A minibinder against MraZ, mutant by mutant

The starting design was a 67-residue minibinder that laid two helices against the transcriptional regulator MraZ from Alphaproteobacteria. All structures and binding effects described here were predicted by computer, and none was measured in a laboratory.

Target sequence: MRFFSSNVKNRIDAKGRVSIPAPFRKVFYREDDPTVILIPAMRDQPALDGMSMSQFERMVESLEQMAPLDEVTYALQTRLIAEARQIQIDDTGRIVLTQDLRDAAGLSGDTVLFAGLGRTFQIWSPEVYEERLPALRALAAQNFNRLQWSAAPKPDAGHANGGVA

Starting binder: MTEEELKAEHARLLAELLRRYAEALEEAGATTEEEKQPVYKRMARLNRPLRREILRLHFAIQKVQEQ

Predicted complex (target, then binder):
């Protein structure tokens, strides 16, 4: 299985057309599905969350497993699904970001940044991403001790590793 | 399909999904959260085709509304 990794800047034209980075396109080609799911990120993240249709389906499936008859779980699924947009990668490896998606993520310049996050990726204004990066680093540093507090991983953890479900 | 027809089918499939979970829990006699979790996991896998169709209808409705 392939992951979305590394950060890549690509130009976006006046119509909103932008190339998906070649390493990221491999995820979609392996699945033989040119569909990108884009979700406007939470309001305190001026970005788009991106993933394959199969990853989106897994995310919805995971939420469903939490408590499928619970009203709160249903409301979360309904809200996340309502915000998701289905976009096709064209024959030249590009997508069109509609104006509403560009507005939601503050993408007003001629360059966007694709940030790989493993099972998903994000699309940012490069300038905004640079401004946010120190805060993300600080949050990670503050919480790193939680990982170090753990005793050794549970003895059967090696069987469970393997990547994205 | 019209927007109204898409919405009706989407609602019908959502109701069917919830019905399947309720029936599976009843059949298993699951009452504690520990007993329910394996049922949720199994049903989430079994419902993949139904969930896929529900999502397809969602995006179809969204596309019609954007016209």
């Amino acid at each position: 299985m392939r992951f979305f990794s590394s950060n890549v800047k690509n130009r976006i034209d006046a119509k909103g057309r932008v190339s998906i980075p070649a390493p990221f396109r491999k995820v979609f080609y392996r699945e033989d599905d040119p569909t990108v799911i884009l979700i406007p990120a939470m309001r305190d993240q001026p970005a788009l969350d991106g993933m394959s249709m199969s990853q989106f389906e897994r995310m919805v499936e995971s939420l469903e497993q939490m408590a499928p008859l619970d009203e709160v779980t249903y409301a979360l699924q309904t809200r996340l699904i309502a915000e998701a947009r289905q976009i096709q990668i064209d024959d030249t490896g590009r997508i069109v970001l509609t104006q509403d998606l560009r507005d939601a993520a503050g993408l007003s310049g001629d360059t966007v940044l694709f940030a790989g996050l493993g099972r998903t990726f994000q699309i940012w204004s490069p300038e905004v991403y640079e401004e946010r990066l120190p805060a993300l680093r600080a949050l990670a540093a503050q919480n790193f001790n939680r990982l170090q507090w753990s005793a050794a991983p549970k003895p059967d953890a090696g069987h469970a590793n393997g990547g994205v479900a | 399909m019209t927007e109204e027809e898409l919405k009706a089918e989407h609602a019908r499939l959502l109701a069917e999904l919830l019905r399947r979970y309720a029936e599976a829990l009843e059949e298993a006699g699951a009452t504690t959260e520990e007993e329910k979790q394996p049922v949720y996991k199994r049903m989430a896998r079994l419902n993949r085709p139904l969930r896929r169709e529900i999502l397809r209808l969602h995006f179809a409705i969204q596309k019609v509304q954007e016209q």

On the binder's first helix, L17, L18 and Y21 met the target around E64 and the loop carrying P68 and L69. The second helix covered more ground. Its Y40 and A44 lay beside target Q65, and its R48, R51 and R52 faced an acidic helical stretch formed by target E57, E61 and E64. Farther along, binder L55, H58, F59 and Q62 met a largely hydrophobic patch and the adjoining backbone. Each mutant was made from, and compared with, the best design so far, called the baseline.

Mutant 1. R51Q replaced a second-helix arginine that lay against target V60 and formed salt bridges with E61 and E64. Predicted affinity fell far below the baseline's. The binder could no longer be placed reliably, plausibly because a shorter, neutral glutamine could not pair with both carboxylates.

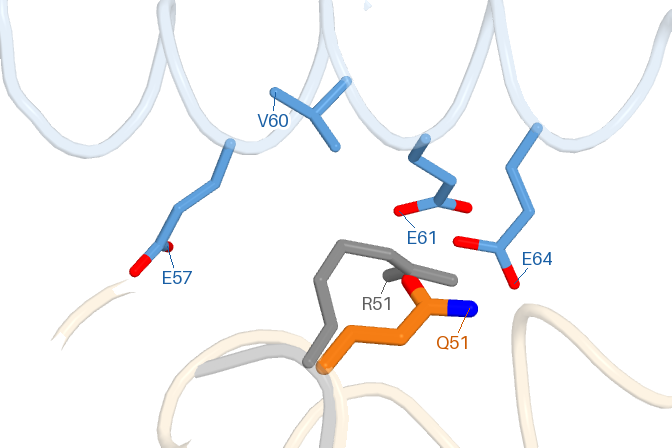
R51Q laid onto the earlier design's pose, with the old side chain gray, the new one orange and target E57, V60, E61 and E64 blue. Dashes in these pictures mark polar contacts in a single prediction; some don't hold up in repeat predictions, and the text doesn't count them.

Mutant 2. K41E/R52Y changed two second-helix residues: K41 grazed target Q65, and R52 formed a salt bridge with target E57. This mutant was predicted to bind far less tightly than the baseline, and its position was uncertain. Losing two positive charges and adding a negative one probably suited the acidic surface poorly, though the replacements were not tested separately.

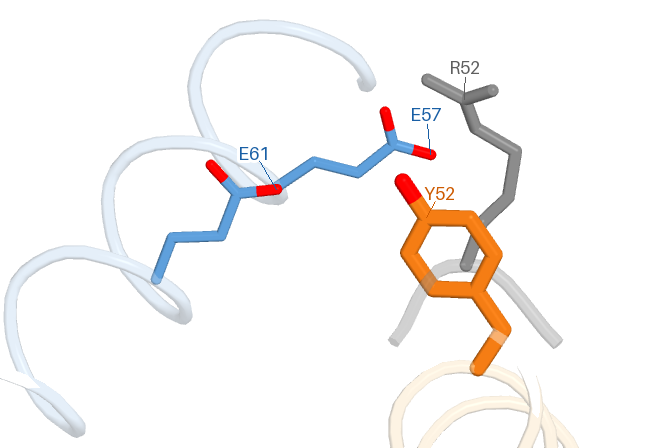
R52Y beside target E57 and E61.

Mutant 3. K7Q/K63R replaced one lysine on each helix, neither in lasting contact with the target. With this pair, the modelled grip was worse. No dependable binding arrangement emerged, and the contacts offered no explanation.

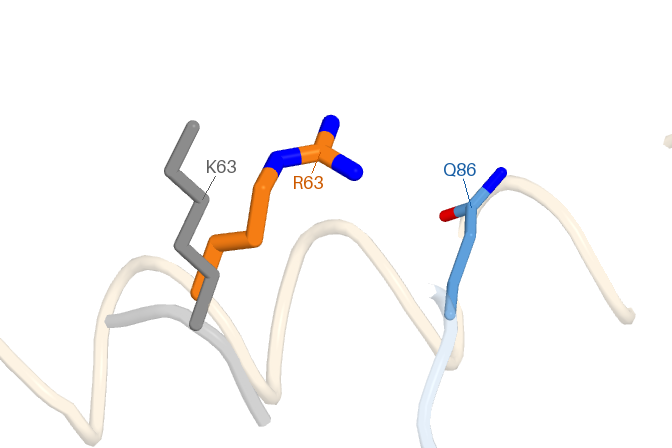
K63R near target Q86.

Mutant 4. K7Q/E26V altered two first-helix residues that lacked stable target contacts. Computed affinity came out higher, and this mutant became the baseline. Neither new residue engaged the target, so the effect was presumably indirect. Removing a glutamate might have eased the approach to an acidic site, but neither replacement could be credited alone.

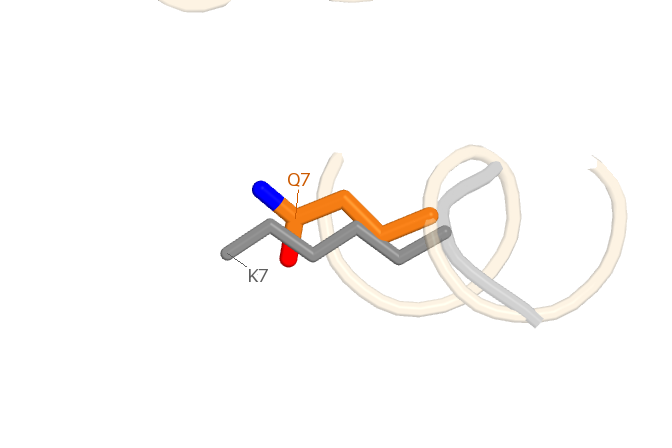
K7Q, with no target residue close enough to draw.

Mutant 5. Q62N shortened a second-helix side chain that hydrogen-bonded to the backbone of target A84. Predicted affinity was greatly diminished, and the complex was poorly defined. Asparagine keeps the amide but is one methylene shorter, so it may have failed to reach the backbone.

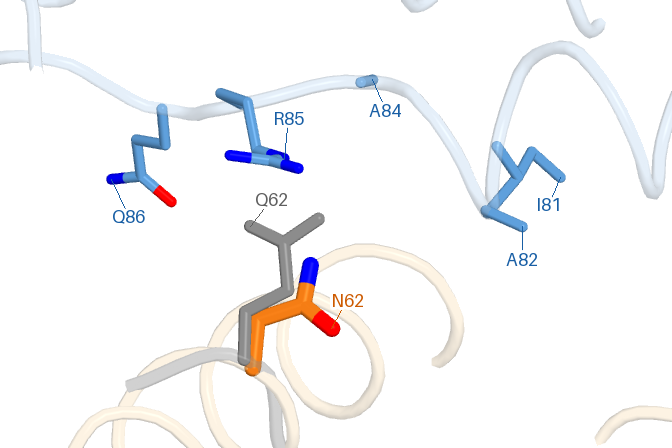
Q62N with target I81, A82, A84, R85 and Q86.

Mutant 6. H58F replaced a second-helix histidine that rested against target I81 and A82 and hydrogen-bonded to the I81 backbone. The mutant was computed to bind much less tightly and could not be positioned with confidence. Phenylalanine offers a ring without hydrogen-bonding atoms, which suggested that histidine's polar link mattered.

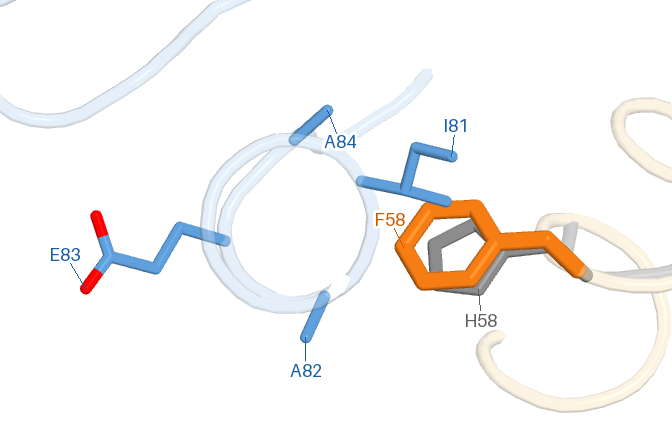
H58F laid onto the earlier design's pose, with target I81, A82, E83 and A84.

Mutant 7. L25K/F59W changed both helices. Binder L25 brushed target L69, while F59 nestled among target I37, M53, F56, A84 and Q86. With these replacements, the predicted grip was far worse, and the placement was unreliable. Tryptophan may have crowded the patch, or lysine may have disturbed the binder's own hydrophobic packing.

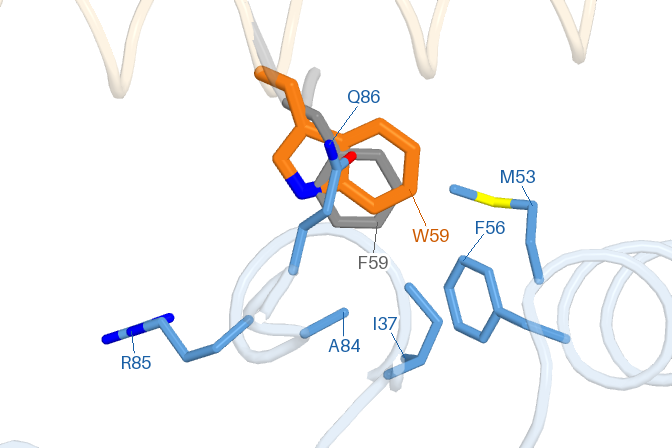
F59W among target I37, M53, F56, A84, R85 and Q86.

Mutant 8. L17K replaced a first-helix leucine that leaned against target E64. Predicted affinity was higher, and this mutant became the baseline. Lysine kept the contact and added a salt bridge, probably a better match for a carboxylate than hydrocarbon alone. Binder R51 also settled against E64, while binder Q37 and Y40 lost contacts with target M66.

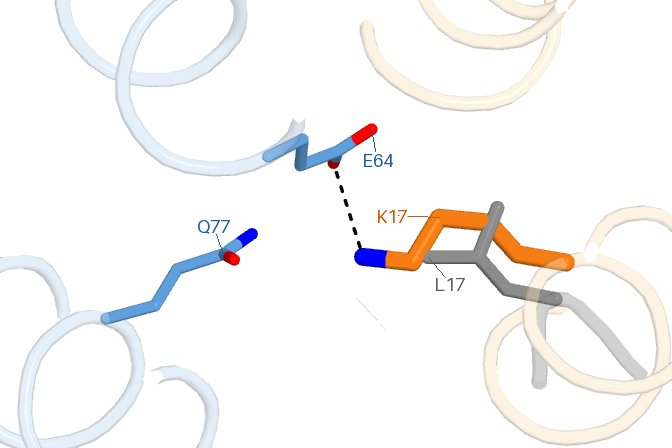
L17K beside target E64 and Q77.

Mutant 9. L55W enlarged a second-helix residue seated against target F56 and I81. Computed affinity dropped sharply from the baseline. Tryptophan lay against target E57 and V60 instead, suggesting that it was too large for leucine's hydrophobic seat.

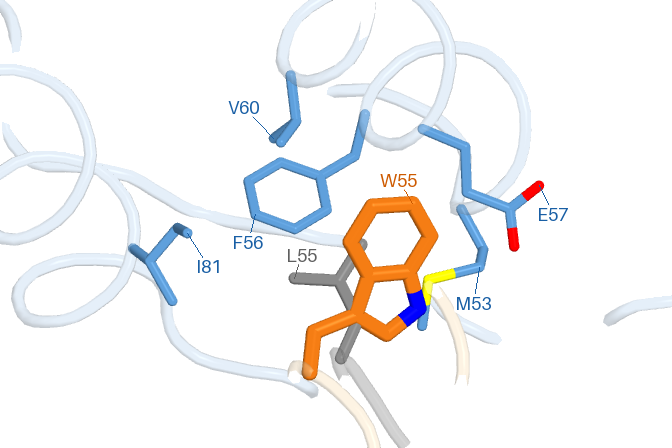
L55W with target M53, F56, E57, V60 and I81.

Mutant 10. L18E put a charge on the first helix where leucine touched target L69. The mutant was predicted to bind about as tightly as the baseline, which was kept. Glutamate made no lasting contact and the interactions around target E64 rearranged, while binder Y40 and A44 gained contacts with target M66 and E64, respectively. The leucine's contribution was apparently small or readily replaced.

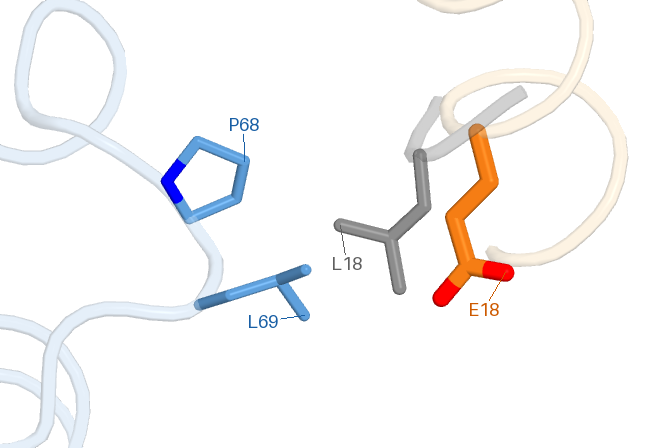
L18E near target P68 and L69.

Mutant 11. Y21W/F59W enlarged two aromatic residues. Binder Y21 hydrogen-bonded to target E64 and lay against E64, P68 and L69, while F59 occupied the hydrophobic patch. With both tryptophans, the modelled grip was far worse. W21 lost the hydrogen bond and the L69 contact. W59 kept its neighbours and added a hydrogen bond to target Q86, but binder L55 parted from target I81. Either replacement could have been responsible.

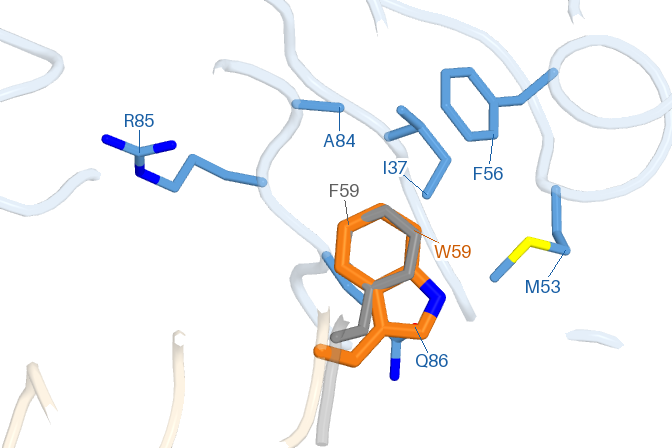
F59W in this double mutant, with target I37, M53, F56, A84, R85 and Q86.

Mutant 12. K17N/A22W changed the first-helix lysine paired with target E64 and an alanine that just reached target L69. Computed affinity appeared about the same, and the baseline stayed. N17 hydrogen-bonded to E64, and W22 rested on L69. A neutral polar partner may have sufficed for E64, or the added packing may have offset the lost salt bridge.

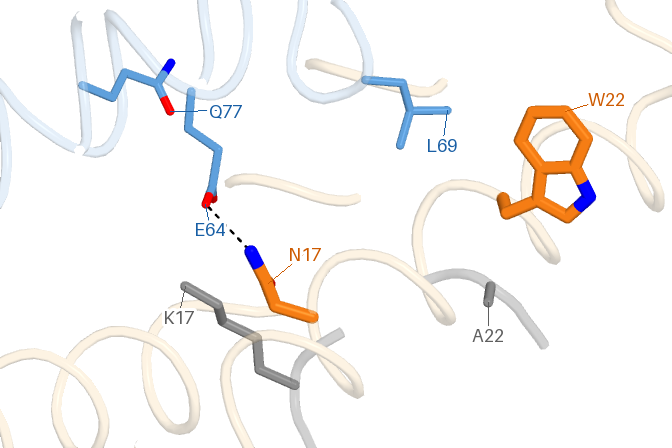
K17N/A22W with target E64, L69 and Q77.

Mutant 13. A22M/K41I replaced residues that only skimmed target L69 and Q65, respectively. Predicted affinity was roughly retained, and neither replacement was carried forward. Both new side chains made fuller contact with those neighbours, so the extra packing either added little or was offset by a cost.

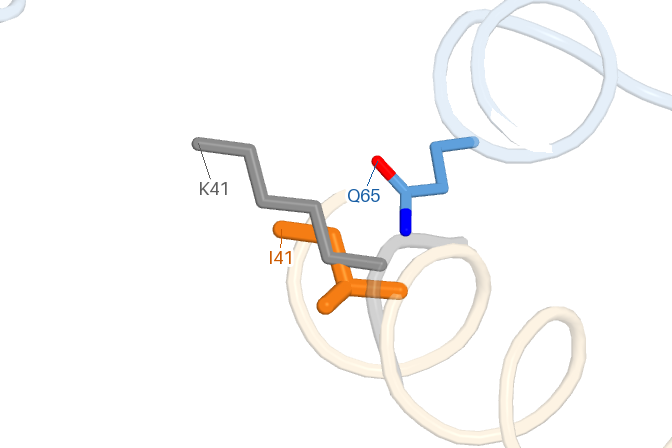
K41I beside target Q65.

Mutant 14. K41L changed only the second-helix lysine that grazed target Q65. This mutant was expected to bind less tightly than the baseline. Leucine rested against Q65, and binder Y21 lost its packing against target E64. These contacts did not explain the decline, since mutant 10 had tolerated that loss. Isoleucine had also removed the charge in mutant 13, so side-chain shape or the accompanying A22M may have made the difference.

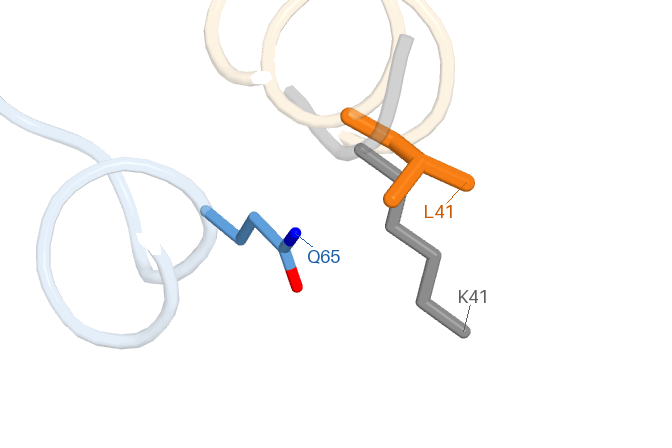
K41L beside target Q65.

Mutant 15. L18E/R51S replaced the leucine touching target L69 and the arginine bridging target E61 and E64. With this pair, the predicted grip was much worse. S51 hydrogen-bonded to E64, but both salt bridges were gone, and E18 found no steady partner. Because L18E alone had changed little, R51S was the likely cause, in agreement with mutant 1.

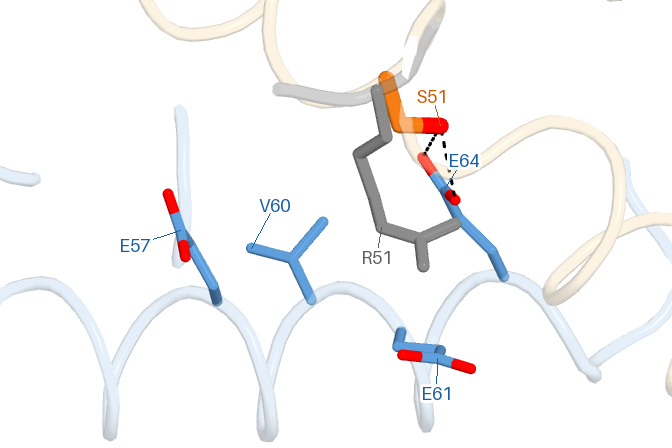
R51S with target E57, V60, E61 and E64.

Mutant 16. F59R replaced the second-helix ring surrounded by target I37, M53, F56, A84 and Q86. Computed affinity was lower than the baseline's. Arginine lay along target Q86 and Q88 and left the hydrophobic residues, presumably because its charged tip favored polar surroundings.

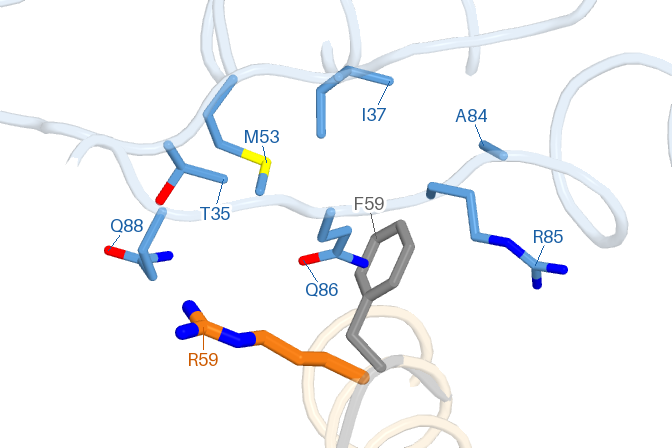
F59R with target T35, I37, M53, A84, R85, Q86 and Q88.

Mutant 17. M43Q replaced a second-helix methionine that had no consistent target contact. Predicted affinity improved, and this mutant became the baseline. Glutamine did not engage the target either, and binder R51 lost its packing against target E64 while keeping the salt bridge. The contacts did not account for the gain.

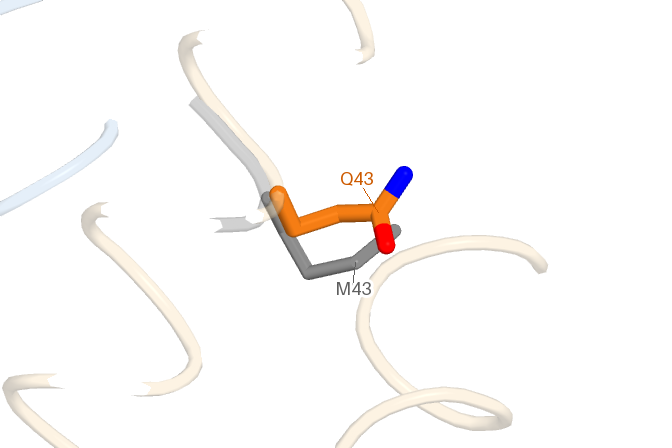
M43Q, with no target residue near enough to draw.

Mutant 18. K17F/R48Y put aromatic rings in place of two residues that formed salt bridges, K17 with target E64 and R48 with target E61. The mutant was predicted to bind far less tightly than the baseline, and no trustworthy placement was found. Losing charge pairing along the acidic helix was a likely reason, though each replacement's share was unknown.

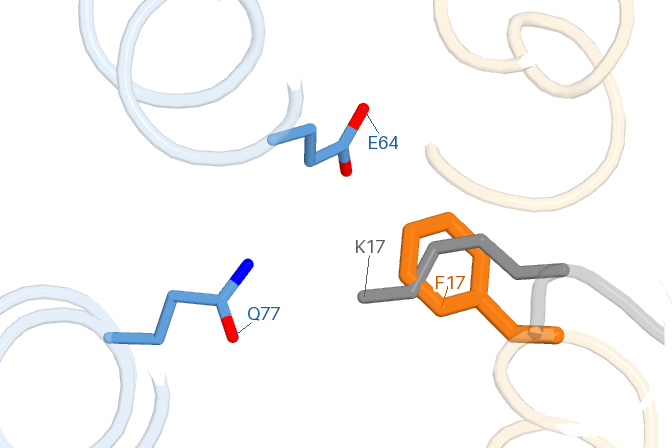
K17F near target E64 and Q77.

The best design overall was mutant 17, which carried K7Q/L17K/E26V/M43Q. It was predicted to bind far better than the starting design, and its interface was modelled with confidence.

Final binder: MTEEELQAEHARLLAEKLRRYAEALVEAGATTEEEKQPVYKRQARLNRPLRREILRLHFAIQKVQEQ

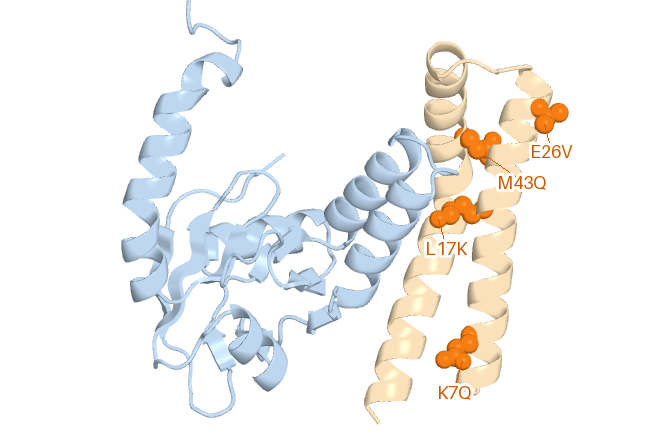
The final complex, with the target pale blue, the binder pale orange and the side chains of K7Q/L17K/E26V/M43Q as orange spheres.

Against this target, the predictions favored long, positively charged side chains facing the acidic stretch of E57, E61 and E64. The evidence was clearest for binder R51, since R48 and R52 were changed only in double mutants. Binder position 17 favored lysine over leucine, and asparagine was tolerated there alongside A22W. Nearby, binder Y21 and Y40 covered the target loop, whereas L18 appeared dispensable.

At the hydrophobic patch, the predictions favored leucine at binder position 55 and phenylalanine at 59, with H58 and Q62 supplying hydrogen bonds to the target backbone. They argued against neutralizing the interface arginines, enlarging L55, putting arginine at 59, removing the polar atoms of H58 or shortening Q62, and both mutants containing F59W fared poorly. Extra hydrophobic contact from binder positions 22 and 41 brought no predicted gain. The predicted gains came from keeping the central contacts, giving target E64 another charged partner and adjusting residues outside the interface.